Designing a nanobody against a WhiB regulator

The surface covered by this nanobody is a patch of loops and short helices, mixing charged and aromatic side chains, on a WhiB family redox-sensing transcriptional regulator from Streptosporangium. All structures and binding effects here are model predictions, and experiments might show otherwise.

Target: MAIAAAIRTWHDDAECRGIDHYVFANDTEPLPDGRPRPPYDDEEAKRYCRRCPVRERCLKDALDRRDFHLTRGGLNSDELRAESRRRVRRAAAAR

Starting nanobody: QVQLVESGGGLVQPGRSLRLSCAASGYTISNDGVAWYRQAPGKQRELVASITSRGRARYADSVKGRFTISRDNGKNTVYLQMNSLKPEDTAVYYCNVGIGGYWGQGTQVTVSS

In silico complex, binder last:
Amino acid sequence: MAIAAAIRTWHDDAECRGIDHYVFANDTEPLPDGRPRPPYDDEEAKRYCRRCPVRERCLKDALDRRDFHLTRGGLNSDELRAESRRRVRRAAAAR
Amino acid sequence: QVQLVESGGGLVQPGRSLRLSCAASGYTISNDGVAWYRQAPGKQRELVASITSRGRARYADSVKGRFTISRDNGKNTVYLQMNSLKPEDTAVYYCNVGIGGYWGQGTQVTVSS
């Protein structure tokens, strides 16, 4: 019988491994009375990222894949979008 | 290579149930948080349910009491049991494994009379 081993990846070393996605997600669902939710508080997520040994790899992955649904690599969703735009502008200017 | 395959979607009448599966290959998910997201046409993808590696679940208010997320680490699979389905649950449902992790291709759920 052949045993297929799972491939180890950088995700295995993430500080946030196993943690609830709601810690990292910007919740935009309206409150029950129809009012918008308060702004997302990214502090807990960012504490995980500050301790994360693979933080820079995580940030690169999010930007490379344009996956801005969660706080990644120390940047929340809005900051990721802004950083992505900055990198595009820098690349264009370096020509 | 890592693949996540969602399945179990379909067309159902309001009030009915569906069970979605997210099967992972090439990556062992037992130590990861996993979430289900959904995306309706013209809307942003939204988080509907999450489960930690220890099995603690959270839900969006719009699905609380109707949806149940669960995991079977022996099958490397996460499930979303969707009861009392409503037309507003119509969306493509995606699983996401890990915070910096992997997305599936999505499975369509359509709730219509």

Numbering runs sequentially along each chain, without an antibody scheme. Every edit is to the nanobody, and each design is built on and compared with the template, the best design so far.

Problem. What happens with phenylalanine in place of Gly26 and alanine in place of Asp32, both in CDR1?

Solution. The pair is predicted to be tolerated, and the template stays. Phe26 keeps the backbone hydrogen bond to target Ile7 and adds side-chain contact, while Ala32 gives up a salt bridge to target Arg17. Gain and loss may cancel.

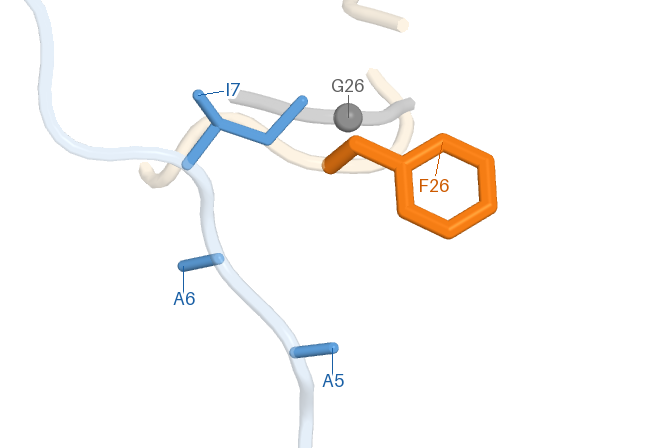
Phenylalanine in place of Gly26 near target Ile7, with old side chains gray, new ones orange and target residues blue. Throughout, dashed lines are the polar contacts of just the one model drawn; some don't hold up in repeat predictions, and the text doesn't count them.

Problem. How does the nanobody fare with histidine in place of Ala35 (CDR1) and lysine in place of Arg56 (CDR2)?

Solution. It is predicted to bind much more weakly, with no reliable placement on the target. Ala35 lies against target His21, whereas Arg56 has no steady partner, so crowding by the new ring is the likelier cause.

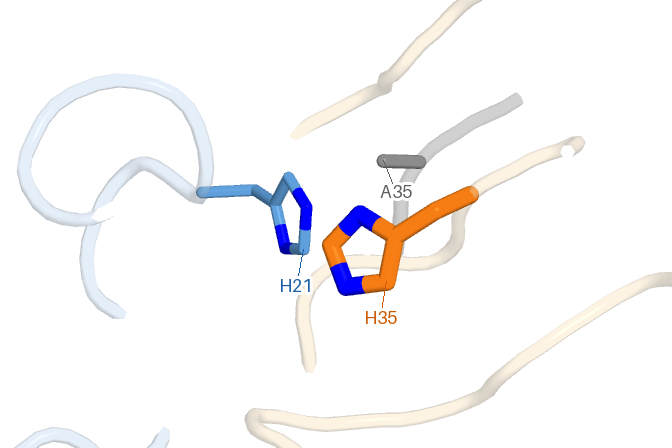
Histidine in place of Ala35, beside target His21.

Problem. What follows from phenylalanine in place of Tyr27 and arginine in place of Gly33, both in CDR1?

Solution. The modelled interaction gets far weaker, and the binding position becomes uncertain. Both original residues only graze the target. Phe27 merely drops a hydroxyl, but Arg33 adds a long chain near target Gly18, Ile19 and His21, where room may be scarce.

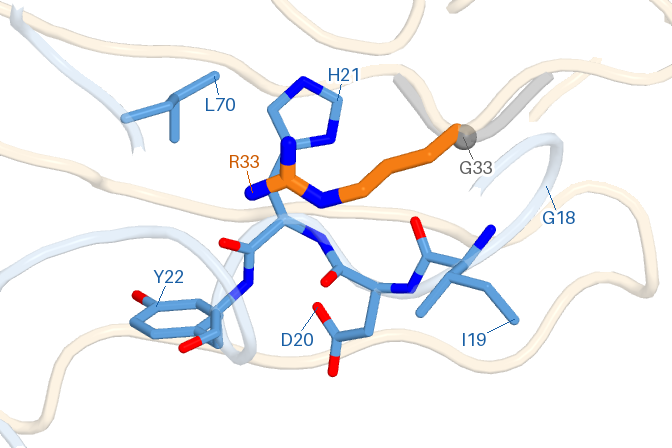
Arginine in place of Gly33, overlaid on the template's pose near target Gly18, Ile19 and His21.

Problem. What comes of lysine in place of Ser53 and threonine in place of Ala57 (CDR2), with proline in place of Gly98 (CDR3)?

Solution. Predicted binding is about unchanged, so the template stays. Backbone hydrogen bonds to target Gly18 and His21 disappear, perhaps offset by Pro98 resting against target His11. Position 57 has no lasting contact either way.

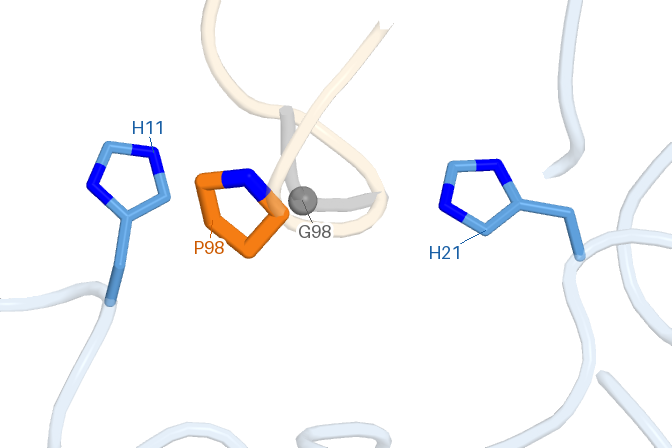
Proline in place of Gly98, with target His11 and His21.

Problem. What is the effect of tyrosine in place of Asp32 (CDR1) and arginine in place of Gly100 (CDR3)?

Solution. This design is predicted to bind more tightly and becomes the template. Tyr32 trades the salt bridge to target Arg17 for ring contact with Arg17 and His11, plus hydrogen bonds to Asp12. Arg100 replaces glycine's backbone bonds with contact to target His11 and a salt bridge to Asp12. The pose shifts, and binder Gly33 now hydrogen-bonds to target Arg17 and His21. Either edit could be responsible.

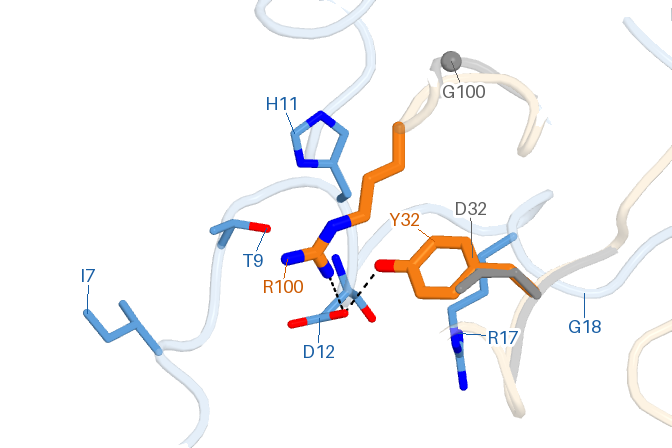
Tyrosine in place of Asp32 and arginine in place of Gly100 near target His11, Asp12 and Arg17, with the old binder overlaid on the new pose.

Problem. What about tyrosine in place of both Val34 (CDR1) and Gly101 (CDR3)?

Solution. The pair is predicted to be severely damaging. Tyr34, like valine, hardly reaches target His21. Tyr101 leans on target Arg65 and Asp67 but loses the backbone bond to Arg65. The pose moves and binder Tyr32 leaves target His11, suggesting that the added bulk displaces useful contacts.

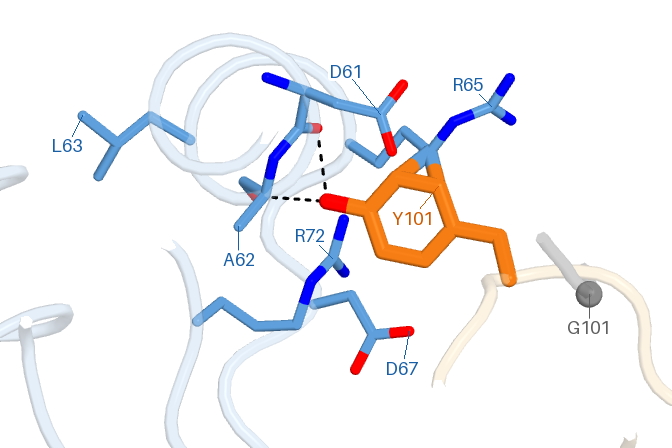
Tyrosine in place of Gly101, near target Arg65 and Asp67.

Problem. How does binding respond to tryptophan in place of Tyr32 (CDR1) and lysine in place of Tyr59 (CDR2)?

Solution. The modelled interaction gets stronger, and both edits enter the template. Trp32 retains contact with target His11 and Arg17 without the hydrogen bonds to Asp12, so the ring may matter more than the hydroxyl. Position 59 still only skims target Tyr22, but nearby binder Asp61 and Ser62 engage target Arg37 and Glu29.

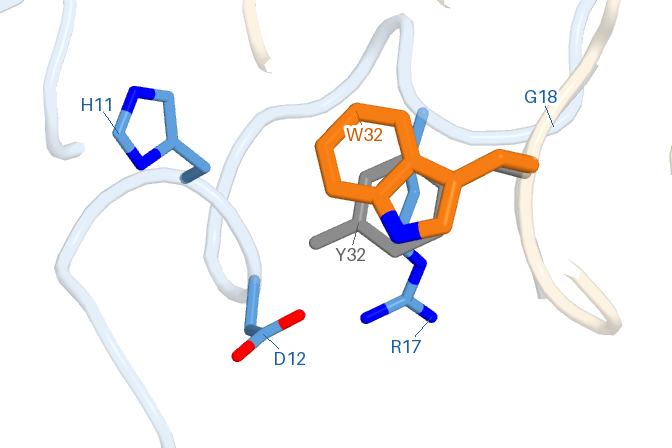
Tryptophan in place of Tyr32, with target His11, Asp12 and Arg17.

Problem. What happens in CDR3 with lysine in place of Asn96 and valine in place of Ile99?

Solution. Predicted binding is much weaker. Lys96 swaps a hydrogen bond to target His69 for contact with His21 and a salt bridge to Asp67. The shorter Val99 keeps target Cys16 and finds Phe24 and Leu70, but loses His11, Cys58, Arg65 and Arg72. It may fill this partly hydrophobic site less well, though neither edit is isolated.

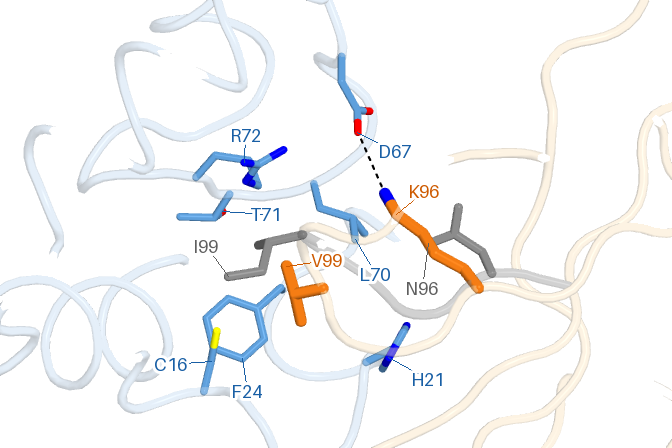
Valine in place of Ile99 and lysine in place of Asn96, near target Cys16, His21, Phe24 and Asp67.

Problem. What follows from threonine in place of both Asn31 and Trp32 (CDR1), with glutamate in place of Arg100 (CDR3)?

Solution. The modelled interaction gets far weaker. Thr31 gains a hydrogen bond to target Arg17, and Glu100 forms a salt bridge there instead of arginine's to Asp12. However, the ring contacts at 32 vanish, as do binder Gly33's backbone bonds. The new polar pairs apparently cannot compensate.

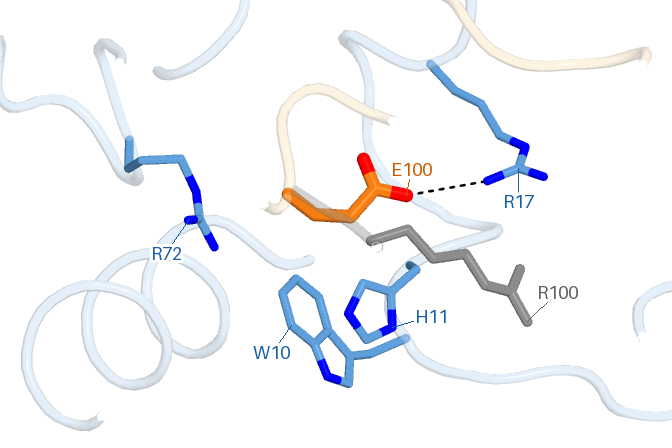
Glutamate in place of Arg100 near target His11 and Arg17, with the old binder overlaid on the new pose.

Problem. And serine in place of Trp32, with tyrosine in place of Arg100?

Solution. These edits are predicted to be strongly damaging. Tyr100 spreads over target Trp10, His11, Ala14 and Arg17 but lacks the salt bridge to Asp12, while Ser32 scarcely meets the target. A ring at 100 seems no substitute for one at 32.

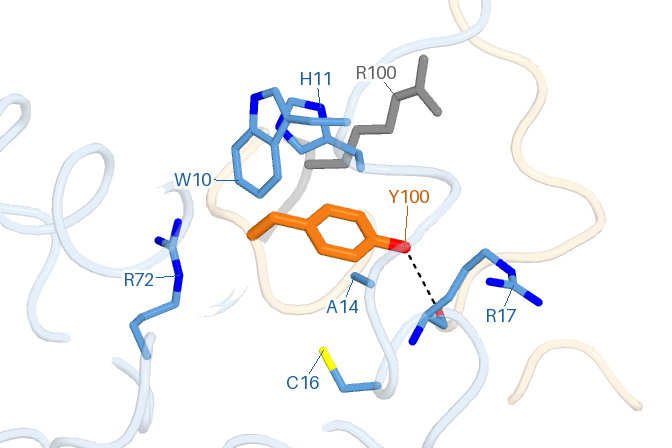
Tyrosine in place of Arg100 near target Trp10, His11 and Arg17, with the old binder overlaid on the new pose.

Problem. What results from leucine in place of Ser50 (CDR2), with arginine in place of Asn96 and threonine in place of Ile99 (CDR3)?

Solution. The design is predicted to bind far more weakly and finds no dependable pose. Leucine cannot make Ser50's side-chain hydrogen bonds to target Asp20 and His21, threonine brings polarity near target Cys16 and Cys58, and arginine is much larger than the asparagine bonded to target His69. Any of these could contribute.

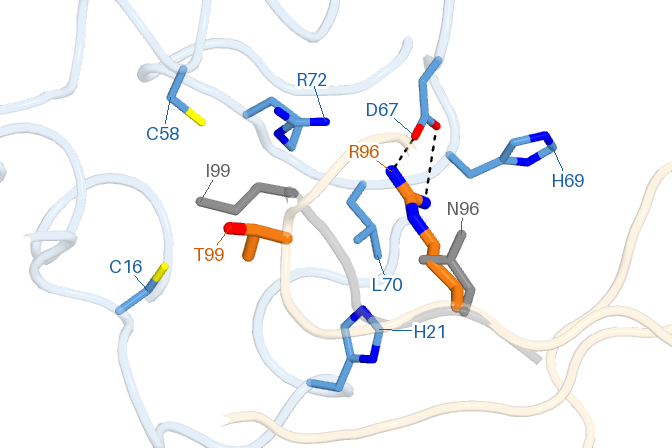
Threonine in place of Ile99 and arginine in place of Asn96, near target Cys16, Cys58 and His69.

Problem. What happens with tyrosine in place of Trp32 and phenylalanine in place of Arg58 (CDR2)?

Solution. Predicted binding weakens sharply, leaving the placement uncertain. Tyrosine has already served at 32, so suspicion falls on Phe58, which cannot keep arginine's salt bridge to target Asp20.

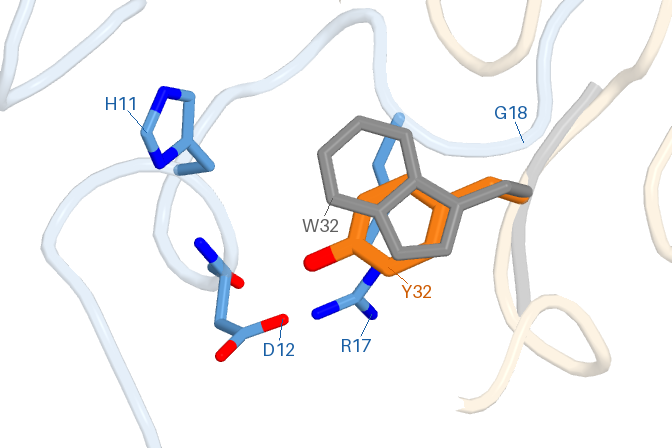
Tyrosine in place of Trp32, overlaid on the template's pose near target His11 and Arg17.

Problem. What about tyrosine in place of Trp32, lysine in place of Asn96 and proline in place of Arg100?

Solution. The combination is predicted to be advantageous and becomes the template. Tyr32 restores the hydrogen bonds to target Asp12. Pro100 gives up the salt bridge there but nestles against target Trp10, His11, Ala14 and Cys58, perhaps also stiffening CDR3. Lys96 moves from target His69 to His21, despite the like charge of nearby Arg72. Credit cannot be divided, but lysine's acceptance here points toward Val99 in the earlier loss.

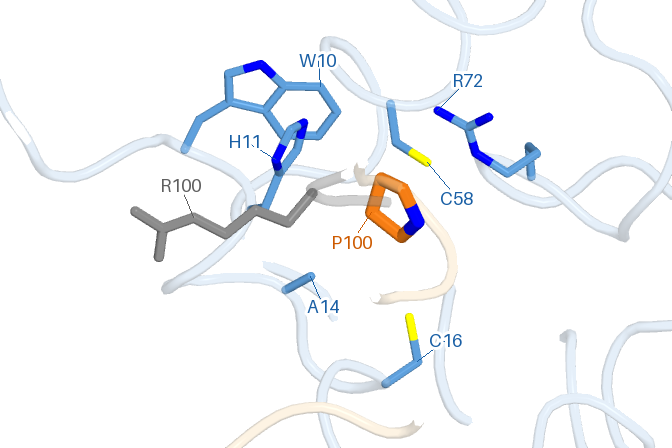
Proline in place of Arg100 near target Trp10, His11, Ala14 and Cys58, with the old binder overlaid on the new pose.

Problem. What is the effect of lysine in place of Tyr27 and threonine in place of Arg58?

Solution. The pair is predicted to be tolerated, and the template stays. Where tyrosine made only glancing contact, Lys27 hydrogen-bonds to target Ile7 and Thr9 and forms a salt bridge with Asp12. Thr58 keeps target Tyr22 and replaces the salt bridge to Asp20 with a hydrogen bond, which may suffice.

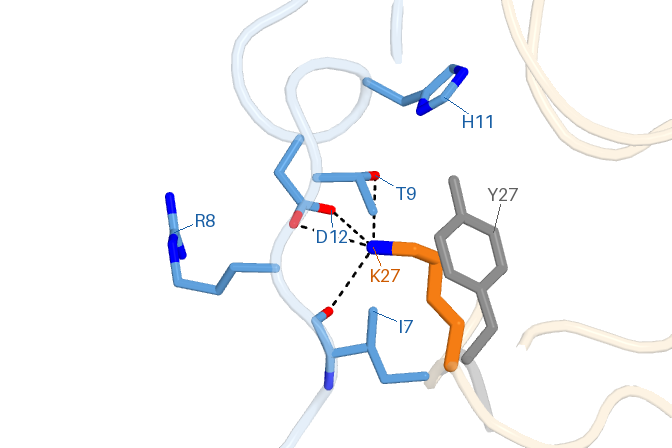
Lysine in place of Tyr27, with target Ile7, Thr9 and Asp12.

Problem. How does a design fare with asparagine in place of Tyr32, glutamine in place of Thr52 (CDR2) and tryptophan in place of Arg58?

Solution. It is predicted to bind more weakly. Asn32 loses target His11 and Asp12 and only brushes Arg17. Gln52 touches target Asp20 as threonine does, while Trp58 keeps Tyr22 but drops the salt bridge to Asp20. The losses at 32 and 58 are both plausible causes.

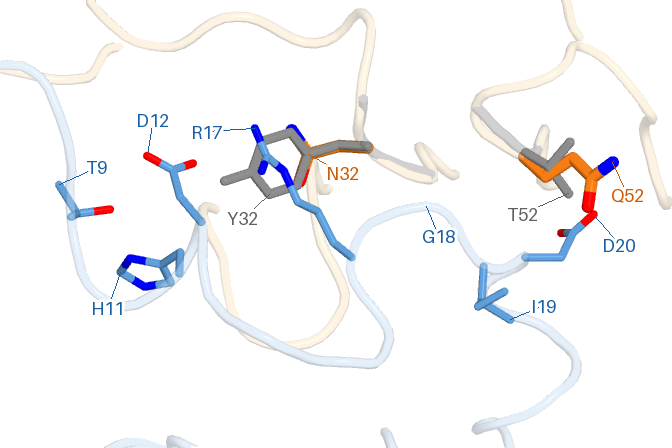
Asparagine in place of Tyr32 and glutamine in place of Thr52, near target His11, Arg17 and Asp20.

Problem. What comes of serine in place of Tyr32 and tyrosine in place of Pro100?

Solution. The modelled interaction gets weaker. Tyr100 keeps target Trp10, His11 and Ala14, exchanges Cys58 for Cys16 and reaches Arg17. Ser32 is again largely out of contact, probably costing more than Tyr100 can return.

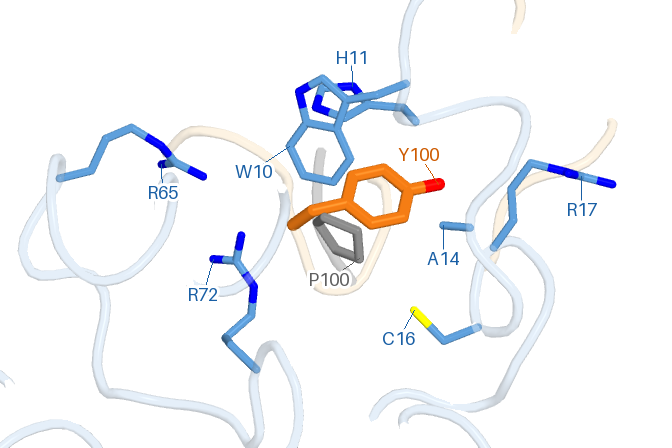
Tyrosine in place of Pro100, near target Trp10, His11, Ala14 and Arg17.

Problem. What follows from leucine in place of Tyr32, glycine in place of Ser50 and asparagine in place of Lys96?

Solution. The set is predicted to be very damaging. Leu32 holds only target Arg17, and Gly50 loses the hydrogen bonds to target Asp20 and His21. Asn96 still touches target His21 and is present in earlier templates, making it the least likely cause.

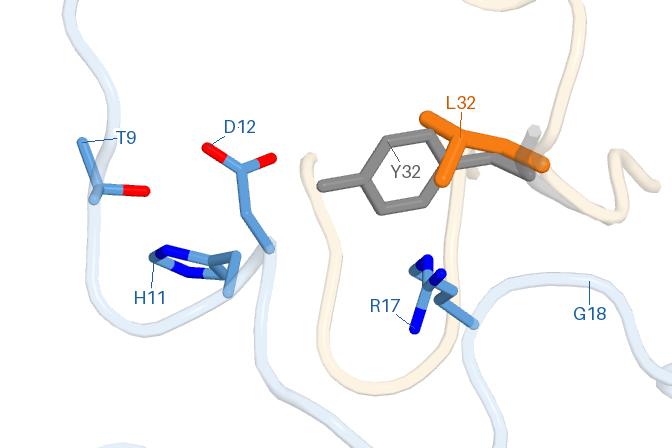
Leucine in place of Tyr32, with target His11, Asp12 and Arg17.

Problem. What happens with asparagine in place of Tyr32, histidine in place of Ser50 and lysine in place of Arg58?

Solution. The design is predicted to bind much more weakly. Lys58 preserves the salt bridge to target Asp20, but Asn32 again forfeits the ring contacts. His50 lies against target Asp20, His21 and Tyr22 without serine's bond to Asp20. Its bulk may also explain why binder Gly33 and Ser53 lose backbone bonds to target Arg17 and Gly18.

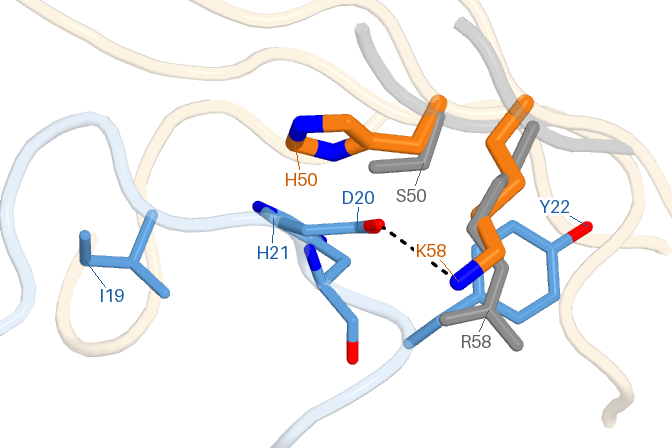
Histidine in place of Ser50 and lysine in place of Arg58, with target Asp20, His21 and Tyr22.

Problem. What is the effect of proline in place of Gly33 and leucine in place of Arg58?

Solution. The modelled interaction gets weaker. Pro33 touches target Ile19 and His21 but, lacking an amide hydrogen, loses the backbone bond to Arg17. Leu58 contacts target Asp20 and Tyr22 without a salt bridge. Either lost polar link could matter.

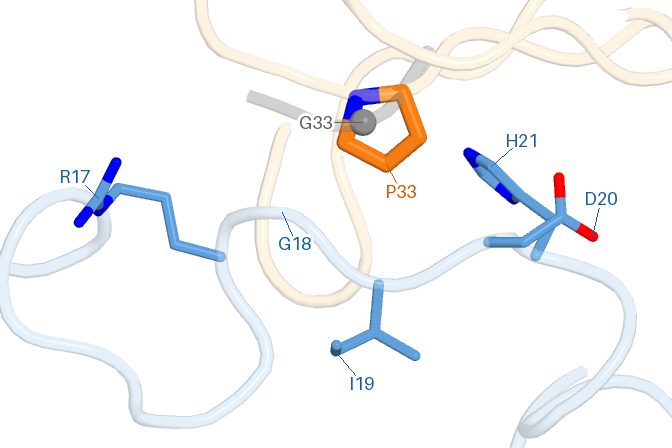
Proline in place of Gly33, near target Arg17, Ile19 and His21.

The best design overall carries Tyr32, Lys59, Lys96 and Pro100. It is predicted to bind far more tightly than the starting nanobody, with a confidently modelled interface.

Final nanobody: QVQLVESGGGLVQPGRSLRLSCAASGYTISNYGVAWYRQAPGKQRELVASITSRGRARKADSVKGRFTISRDNGKNTVYLQMNSLKPEDTAVYYCKVGIPGYWGQGTQVTVSS

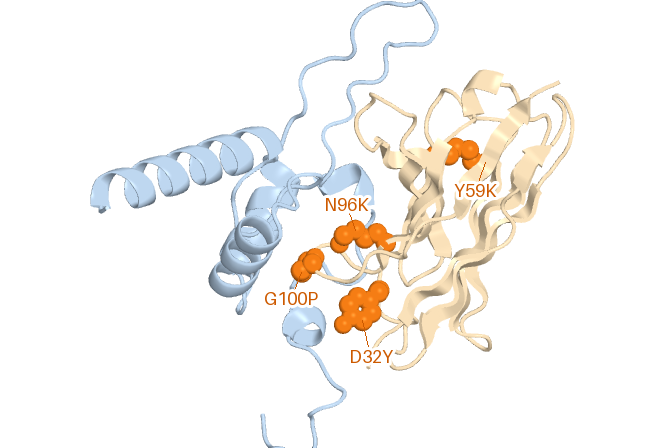
The final complex, with the target pale blue, the binder pale orange and side chains that differ from the start as orange spheres.

The predictions favor an aromatic ring at binder position 32, tyrosine or tryptophan, against target His11 and Arg17. Around target Asp20, His21 and Tyr22 they favor small binder residues, namely Gly33, Ala35 and the hydrogen-bonding Ser50, with a polar partner for Asp20 at 58, such as arginine or threonine. In CDR3 they favor Ile99 against target Cys16, Phe24 and Leu70, and compact Pro100 beside target Trp10 and His11. Lys59 and Lys96 accompany gains without a clear role of their own.

Since all edits come in groups, these preferences are inferences. They advise against removing the ring at 32, replacing Ser50, shortening Ile99, putting a hydrophobic residue at 58, or adding bulk at 33 to 35 or 101.